The target is a thioredoxin domain-containing protein.

Target sequence: MARTLLILLFLSVFNLQAQEEQKVLFSDALAASMDKYTARVDEALRYGEFDFAKSLFDSLVKNNLQGTYIDKLEFETLNNTFITSTEDFERPTIILTYSSWCIPSDGEIPVLNKLAERYAGLVDFIVLFWDDKNTVKKEAKKFNKNIQIAYVDEVQNKHMKTVNLLKHALGISLSYVIATDGQILDINRRPPNQLGISTTEVINQNLTFLSRQIAAINLDLNININDLPESLATF

Starting minibinder: MSELEKEFEKQLEKLLKKFKKALKHLKKIKKSGGDFTDDDILKIFRNIFRGDFLEDFYFNVEKYIKKKEEE

The two are predicted to dock like this:
Amino acid sequence: MARTLLILLFLSVFNLQAQEEQKVLFSDALAASMDKYTARVDEALRYGEFDFAKSLFDSLVKNNLQGTYIDKLEFETLNNTFITSTEDFERPTIILTYSSWCIPSDGEIPVLNKLAERYAGLVDFIVLFWDDKNTVKKEAKKFNKNIQIAYVDEVQNKHMKTVNLLKHALGISLSYVIATDGQILDINRRPPNQLGISTTEVINQNLTFLSRQIAAINLDLNININDLPESLATF
Amino acid sequence: MSELEKEFEKQLEKLLKKFKKALKHLKKIKKSGGDFTDDDILKIFRNIFRGDFLEDFYFNVEKYIKKKEEE
Repeated sequence: MARTLLILLFLSVFNLQAQEEQKVLFSDALAASMDKYTARVDEALRYGEFDFAKSLFDSLVKNNLQGTYIDKLEFETLNNTFITSTEDFERPTIILTYSSWCIPSDGEIPVLNKLAERYAGLVDFIVLFWDDKNTVKKEAKKFNKNIQIAYVDEVQNKHMKTVNLLKHALGISLSYVIATDGQILDINRRPPNQLGISTTEVINQNLTFLSRQIAAINLDLNININDLPESLATF
Repeated sequence: MSELEKEFEKQLEKLLKKFKKALKHLKKIKKSGGDFTDDDILKIFRNIFRGDFLEDFYFNVEKYIKKKEEE
């Protein structure tokens, strides 16, 4: 009698633990965390604690956003089609967001082009512009065929869910590292422009930045990070 | 003015231009007829300002001070 009751209690607990983990949407995680994050950053900035304010973004990503799942979002292409973030992802995807008036440094685009070529078939790269189609057509010429160019023209009041989640929440110029199944692996701000930096130093900074994001995918794919391209580091 | 100070002012002017462009862009969003309240616009501005301007500003100020000390 007592042994049977213990077995039934154990099986009941085991069945509760076997329930599938619910996926948390990126939008729900933002809604739950942004007010506290914003208040903490505002307080840090009020007291001139800029390093702490910067670290609060990293904490937000690590504690609240990583492991959540990207919402169904739409991006327009230059071919009058669109990409849907969950349905059209065939591989781990890095989305780099830009505005045309925040053009990357001279070294950023060449590094991106080289890495996109190197990791073709393993990682997909999307450059997402917050600009009108005609502006994006001009900027697209800087990027090679291994990079998918996308845009959302915010002024046309289309795809506002995409704009709200990928621009208005966290900023204009970000990278989003997304697993094939839509899981957010990492979110990063691009390195700041530096005073008196050489072209070589800009290239090395961007190589380090982008390699870190590929490493986030490699950990998910169980790929050795030491296999990242060193050829750009000898530039 | 030293060459370091001229370069620092040039970087601050670039940041100021980015800030002005961000404000102009926010005005376009408001005019587009979307359902944005003034509070919504303020939240968007604060997130952009923190992410794209304060980090660059703070970093360049620290870099300037460090380079000035090396002179």

Every structure and effect on binding below is a computed guess, presumably a reasonable one, and not a measurement.

What does K63L, in the binder's second helix, do to the starting design?

Result: The modelled interaction stays about the same, so the start remains the running best. The starting binder has no reliable placement on the target, leaving Lys63 without definite partners. Leu63 rests against target Gln194 and Leu195, but to no evident benefit.

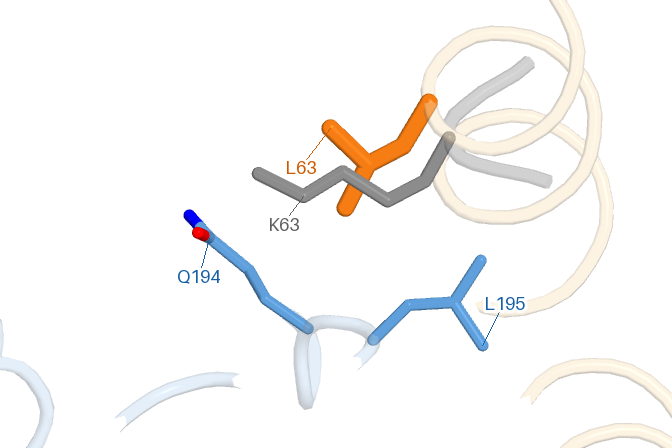
K63L beside target Gln194 and Leu195, with the old side chain gray, the new one orange and target residues blue. The close-ups each come from a single predicted structure, whose polar contacts are dashed; some don't hold up in repeat predictions, and the text doesn't count them.

What happens with G33N, in the loop between the binder's helices?

Result: The modelled interaction gets much stronger, and this design becomes the running best. Where the glycine version had no settled placement, Asn33 lies against target Asn157 and hydrogen-bonds to it. This pairing of amides plausibly anchors the loop.

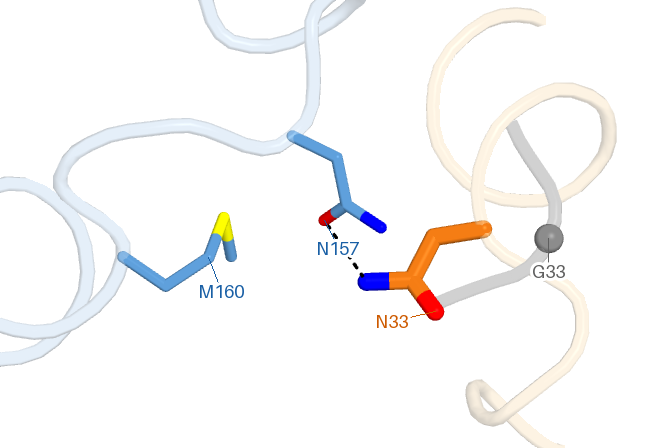
G33N with target Asn157 and Met160.

With Asn33 in place, how does Y58E in the second helix fare?

Result: Predicted binding is essentially unchanged, and Tyr58 stays. Both tyrosine and glutamate lie against target Phe50, so that contact does not seem to require a ring.

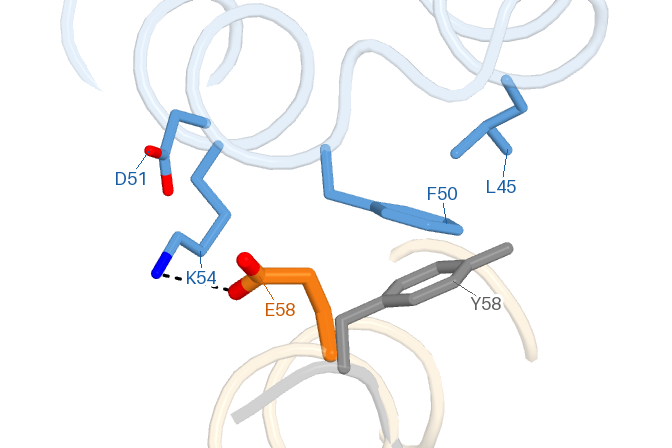
Y58E with target Leu45, Phe50, Asp51 and Lys54.

What is the effect of N47P, earlier in the same helix?

Result: The modelled interaction becomes far weaker, and the change is dropped. Binder Asn47 touches target Ala169 and hydrogen-bonds to the backbone of His168 and Ala169. With proline, the binder can no longer be placed reliably. Proline cannot donate those bonds and may also distort the helix.

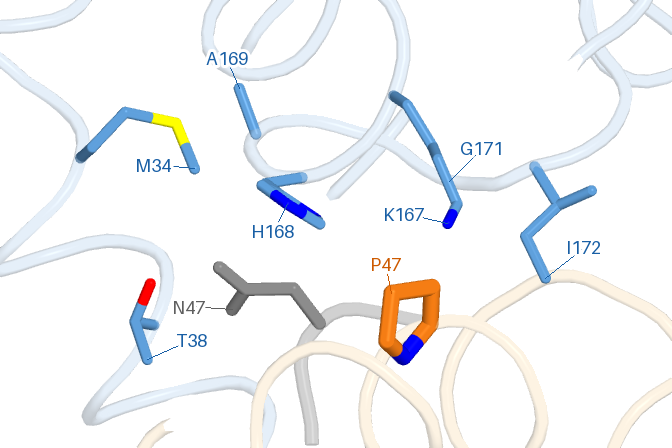
N47P among target residues including His168, Ala169 and Gly171.

How does the loop change N33D compare with the running best?

Result: It greatly weakens the modelled interaction, so Asn33 is kept. The hydrogen bond to target Asn157 gives way to an uncertain placement of the whole binder. Aspartate has nearly the same shape but is charged and lacks a side-chain donor, suggesting that the neutral amide matters.

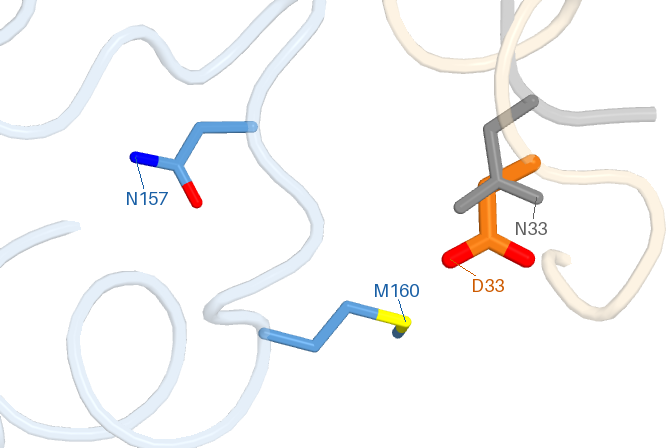
N33D with target Asn157 and Met160.

What follows from A22Q, in the binder's first helix?

Result: The modelled interaction holds about level, and Ala22 stays. Both residues touch target Trp101, and glutamine adds a hydrogen bond to target Lys167. Elsewhere, binder Phe8 gains contact with target Leu195 while binder Lys63 loses it. An extra hydrogen bond need not bring a net gain.

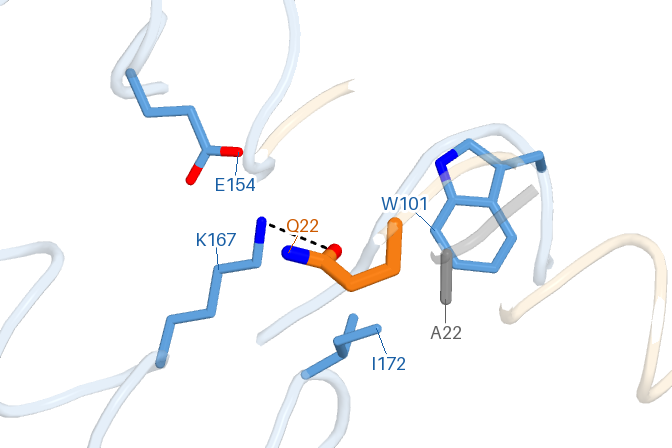
A22Q with target Trp101, Glu154, Lys167 and Ile172.

What does R46K do in the second helix?

Result: The modelled interaction gets stronger, and Lys46 joins the running best. Neither residue touches the target consistently, so local contacts do not explain the gain. It may be indirect: binder Gln11 now meets target Leu195, and hydrogen bonds link the binder's Ser32 backbone to target Asn157 and binder Asp56 to target Asn193.

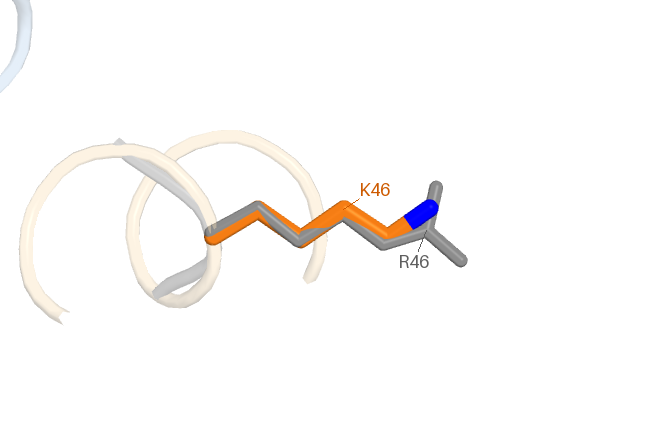
R46K, with no target residue near enough to be drawn.

How does the design respond to D52M, also in the second helix?

Result: Predicted binding strengthens, and Met52 is carried forward. Asp52 touches target Gly171 and Ile172 and hydrogen-bonds to the backbone of Ile172 and Ser173. Methionine instead nestles against target Trp101 and Ile172, whose nonpolar side chains probably suit it better than a charge. Other contacts shift too: binder Phe53 and Leu54 reach target Phe50 and Ala53 respectively, while binder Asp56 leaves target Pro192.

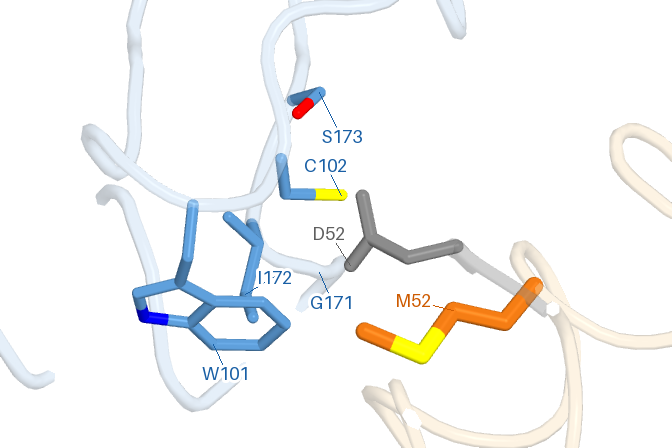
D52M with target Trp101, Cys102, Gly171, Ile172 and Ser173.

What comes of F59V, further along that helix?

Result: The modelled interaction gets weaker, so Phe59 remains. Its ring spans target Phe50, Asp51 and Lys54, whereas valine touches Gln194 instead. Binder Asn60 also loses its packing against target Pro192 and Leu195. Valine is probably too short to fill the ring's place.

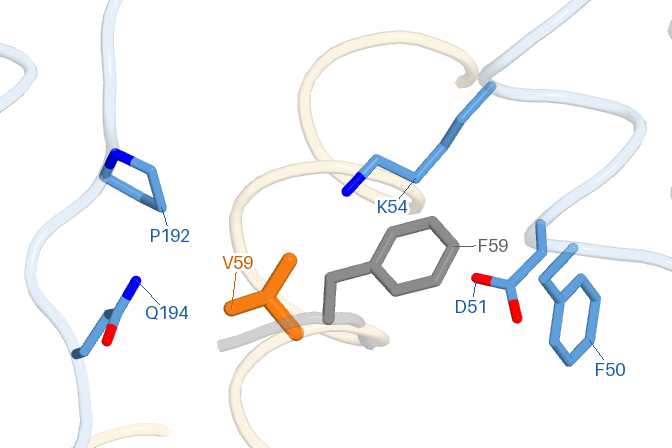
F59V with target Phe50, Asp51, Lys54, Pro192 and Gln194.

What happens when Y58F removes a hydroxyl from the second helix?

Result: The modelled interaction is much weaker, and the change is discarded. Either ring touches target Phe50, and binder Phe53 even gains contact with target Leu45, so the contacts do not account for the drop. Since glutamate was tolerated in an earlier design, position 58 may prefer a polar tip.

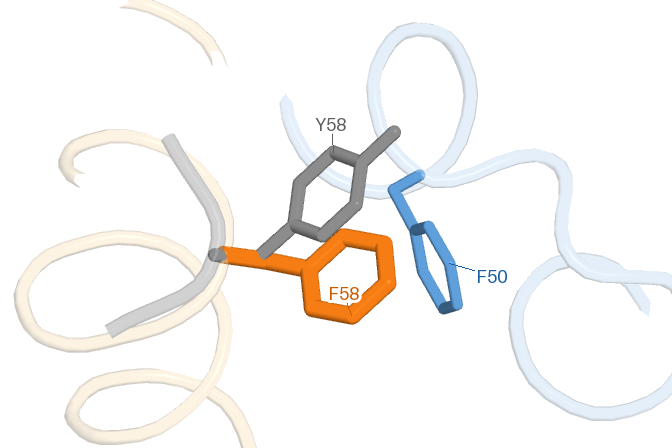
Y58F beside target Phe50.

How does K67M, near the end of the second helix, turn out?

Result: Predicted binding weakens sharply, and Lys67 stays. Lysine lies against target Ile197, while methionine meets Leu195. Binder Leu4 and Phe8 also reach that leucine, but binder Phe59 loses target Phe50, Asp51 and Lys54. The new nonpolar contacts may draw the binder away from a more useful patch.

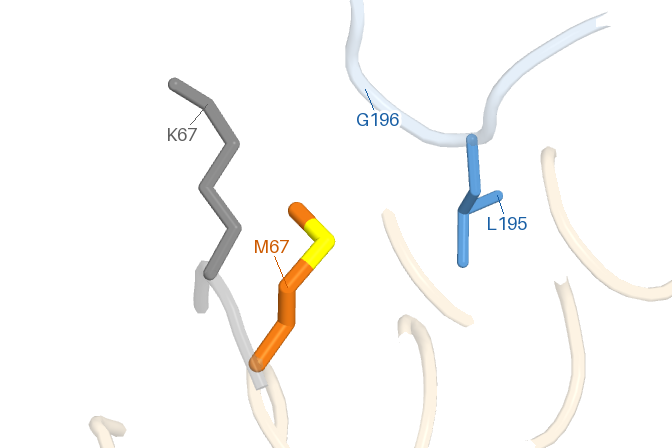
K67M with target Leu195 and Gly196, the old binder laid onto the new pose.

What does H25R do in the first helix?

Result: It strengthens the modelled interaction, giving a new running best. His25 touches and hydrogen-bonds to target Glu154. Arg25 forms salt bridges with target Asp131 and Glu154 and a hydrogen bond to the backbone of Trp130. Its reach and positive charge appear well matched to this acidic patch. Binder Ile29 also gains contact with target Val155.

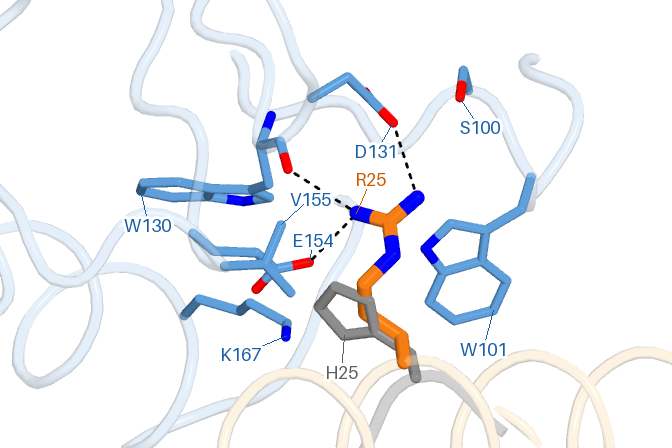
H25R among target residues including Trp130, Asp131, Glu154 and Val155.

With Arg25 present, what is the effect of M52D, which restores the second helix's original aspartate?

Result: The modelled interaction gets weaker, so Met52 is retained. Aspartate recovers its hydrogen bonds to the backbone of target Ile172 and Ser173 but gives up Trp101, and binder Phe53 and Leu54 lose target Phe50 and Ala53. Both directions of the swap suggest that nonpolar packing is worth more here than those bonds.

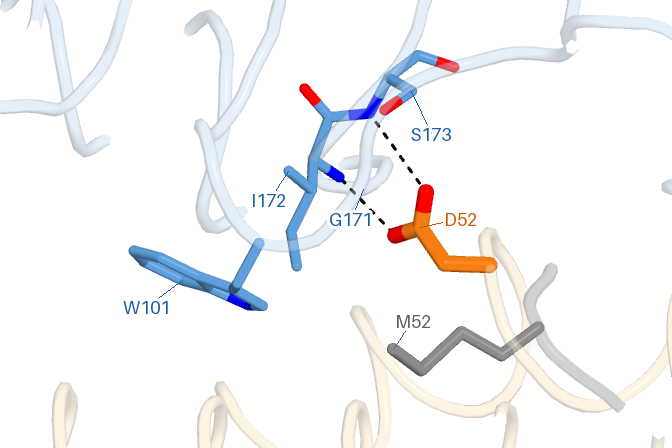
M52D with target Trp101, Gly171, Ile172 and Ser173.

How does G51A, at the neighboring helix position, fare?

Result: Predicted binding is weaker, and Gly51 stays. Glycine only grazes target Arg189, while alanine presses against it. Binder Arg25 loses its salt bridge to target Asp131, binder Lys63 leaves target Gln194, and binder Lys67 trades target Ile197 for a hydrogen bond to the Gly196 backbone. The added methyl may nudge the helix enough to disturb distant contacts.

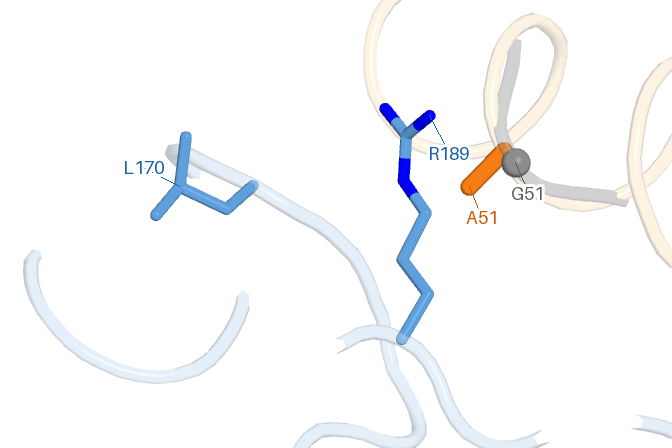
G51A with target Leu170 and Arg189.

What happens with N47T in the second helix?

Result: The modelled interaction hardly changes, and the running best keeps Asn47. Threonine touches target Leu170 in place of asparagine's hydrogen bonds to the His168 and Ala169 backbone, and binder Arg50 exchanges target Thr38 for Leu45. Those bonds thus seem replaceable, which points to helix distortion as the likelier problem with proline.

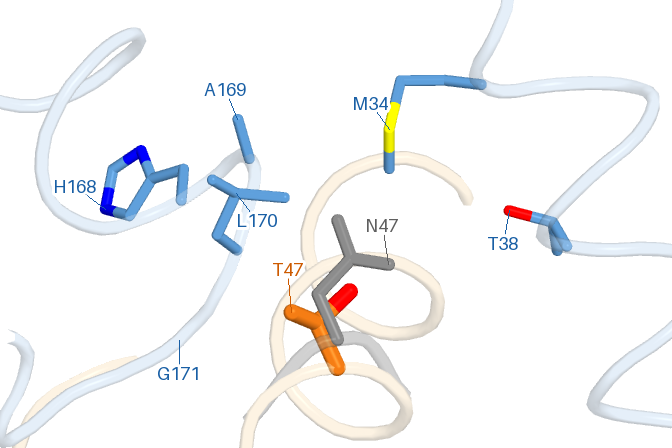
N47T among target residues including His168, Ala169 and Leu170.

What does N60H do in the same helix?

Result: Predicted binding is about as strong as before, and the change is not adopted. Histidine keeps asparagine's contacts with target Pro192 and Leu195 but lacks its hydrogen bond to the Leu195 backbone, and binder Tyr64 loses target Gly196. Packing may matter more here than that bond.

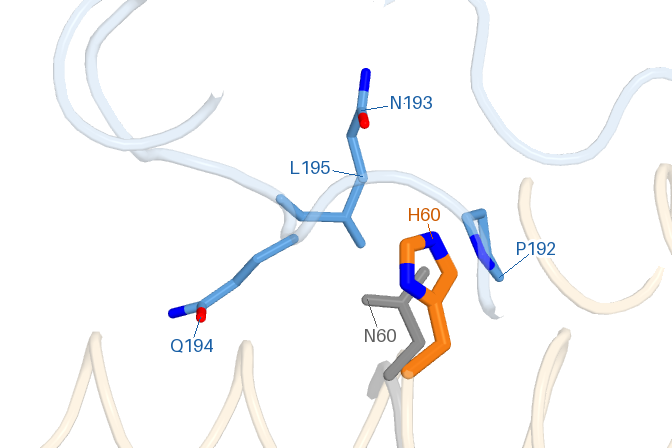
N60H with target Pro192, Asn193, Gln194 and Leu195.

The best design overall carries H25R, G33N, R46K and D52M. Its modelled interaction is far stronger than that of the start, and its interface is predicted with confidence.

Final sequence: MSELEKEFEKQLEKLLKKFKKALKRLKKIKKSNGDFTDDDILKIFKNIFRGMFLEDFYFNVEKYIKKKEEE

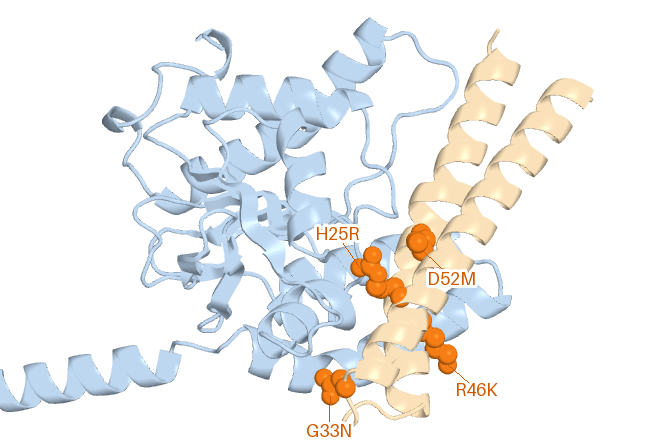
The final complex, with the target pale blue, the binder pale orange and side chains that differ from the start as orange spheres.

For this target, the predictions favor a neutral amide at binder position 33 to pair with target Asn157, a long positive side chain at 25 to bridge target Asp131 and Glu154, and a nonpolar one at 52 against target Trp101 and Ile172. Around target Phe50, they favor a large ring at binder position 59 and, apparently, a polar tip at 58. They also prefer binder Gly51 next to target Arg189, binder Lys67 against target Ile197, and lysine over arginine at 46, although that residue has no steady partner. Binder positions 47 and 60 are more forgiving, accepting threonine and histidine respectively.

In the binder, the predictions argue against aspartate at 33 or 52, proline at 47, alanine at 51, phenylalanine at 58, valine at 59 and methionine at 67.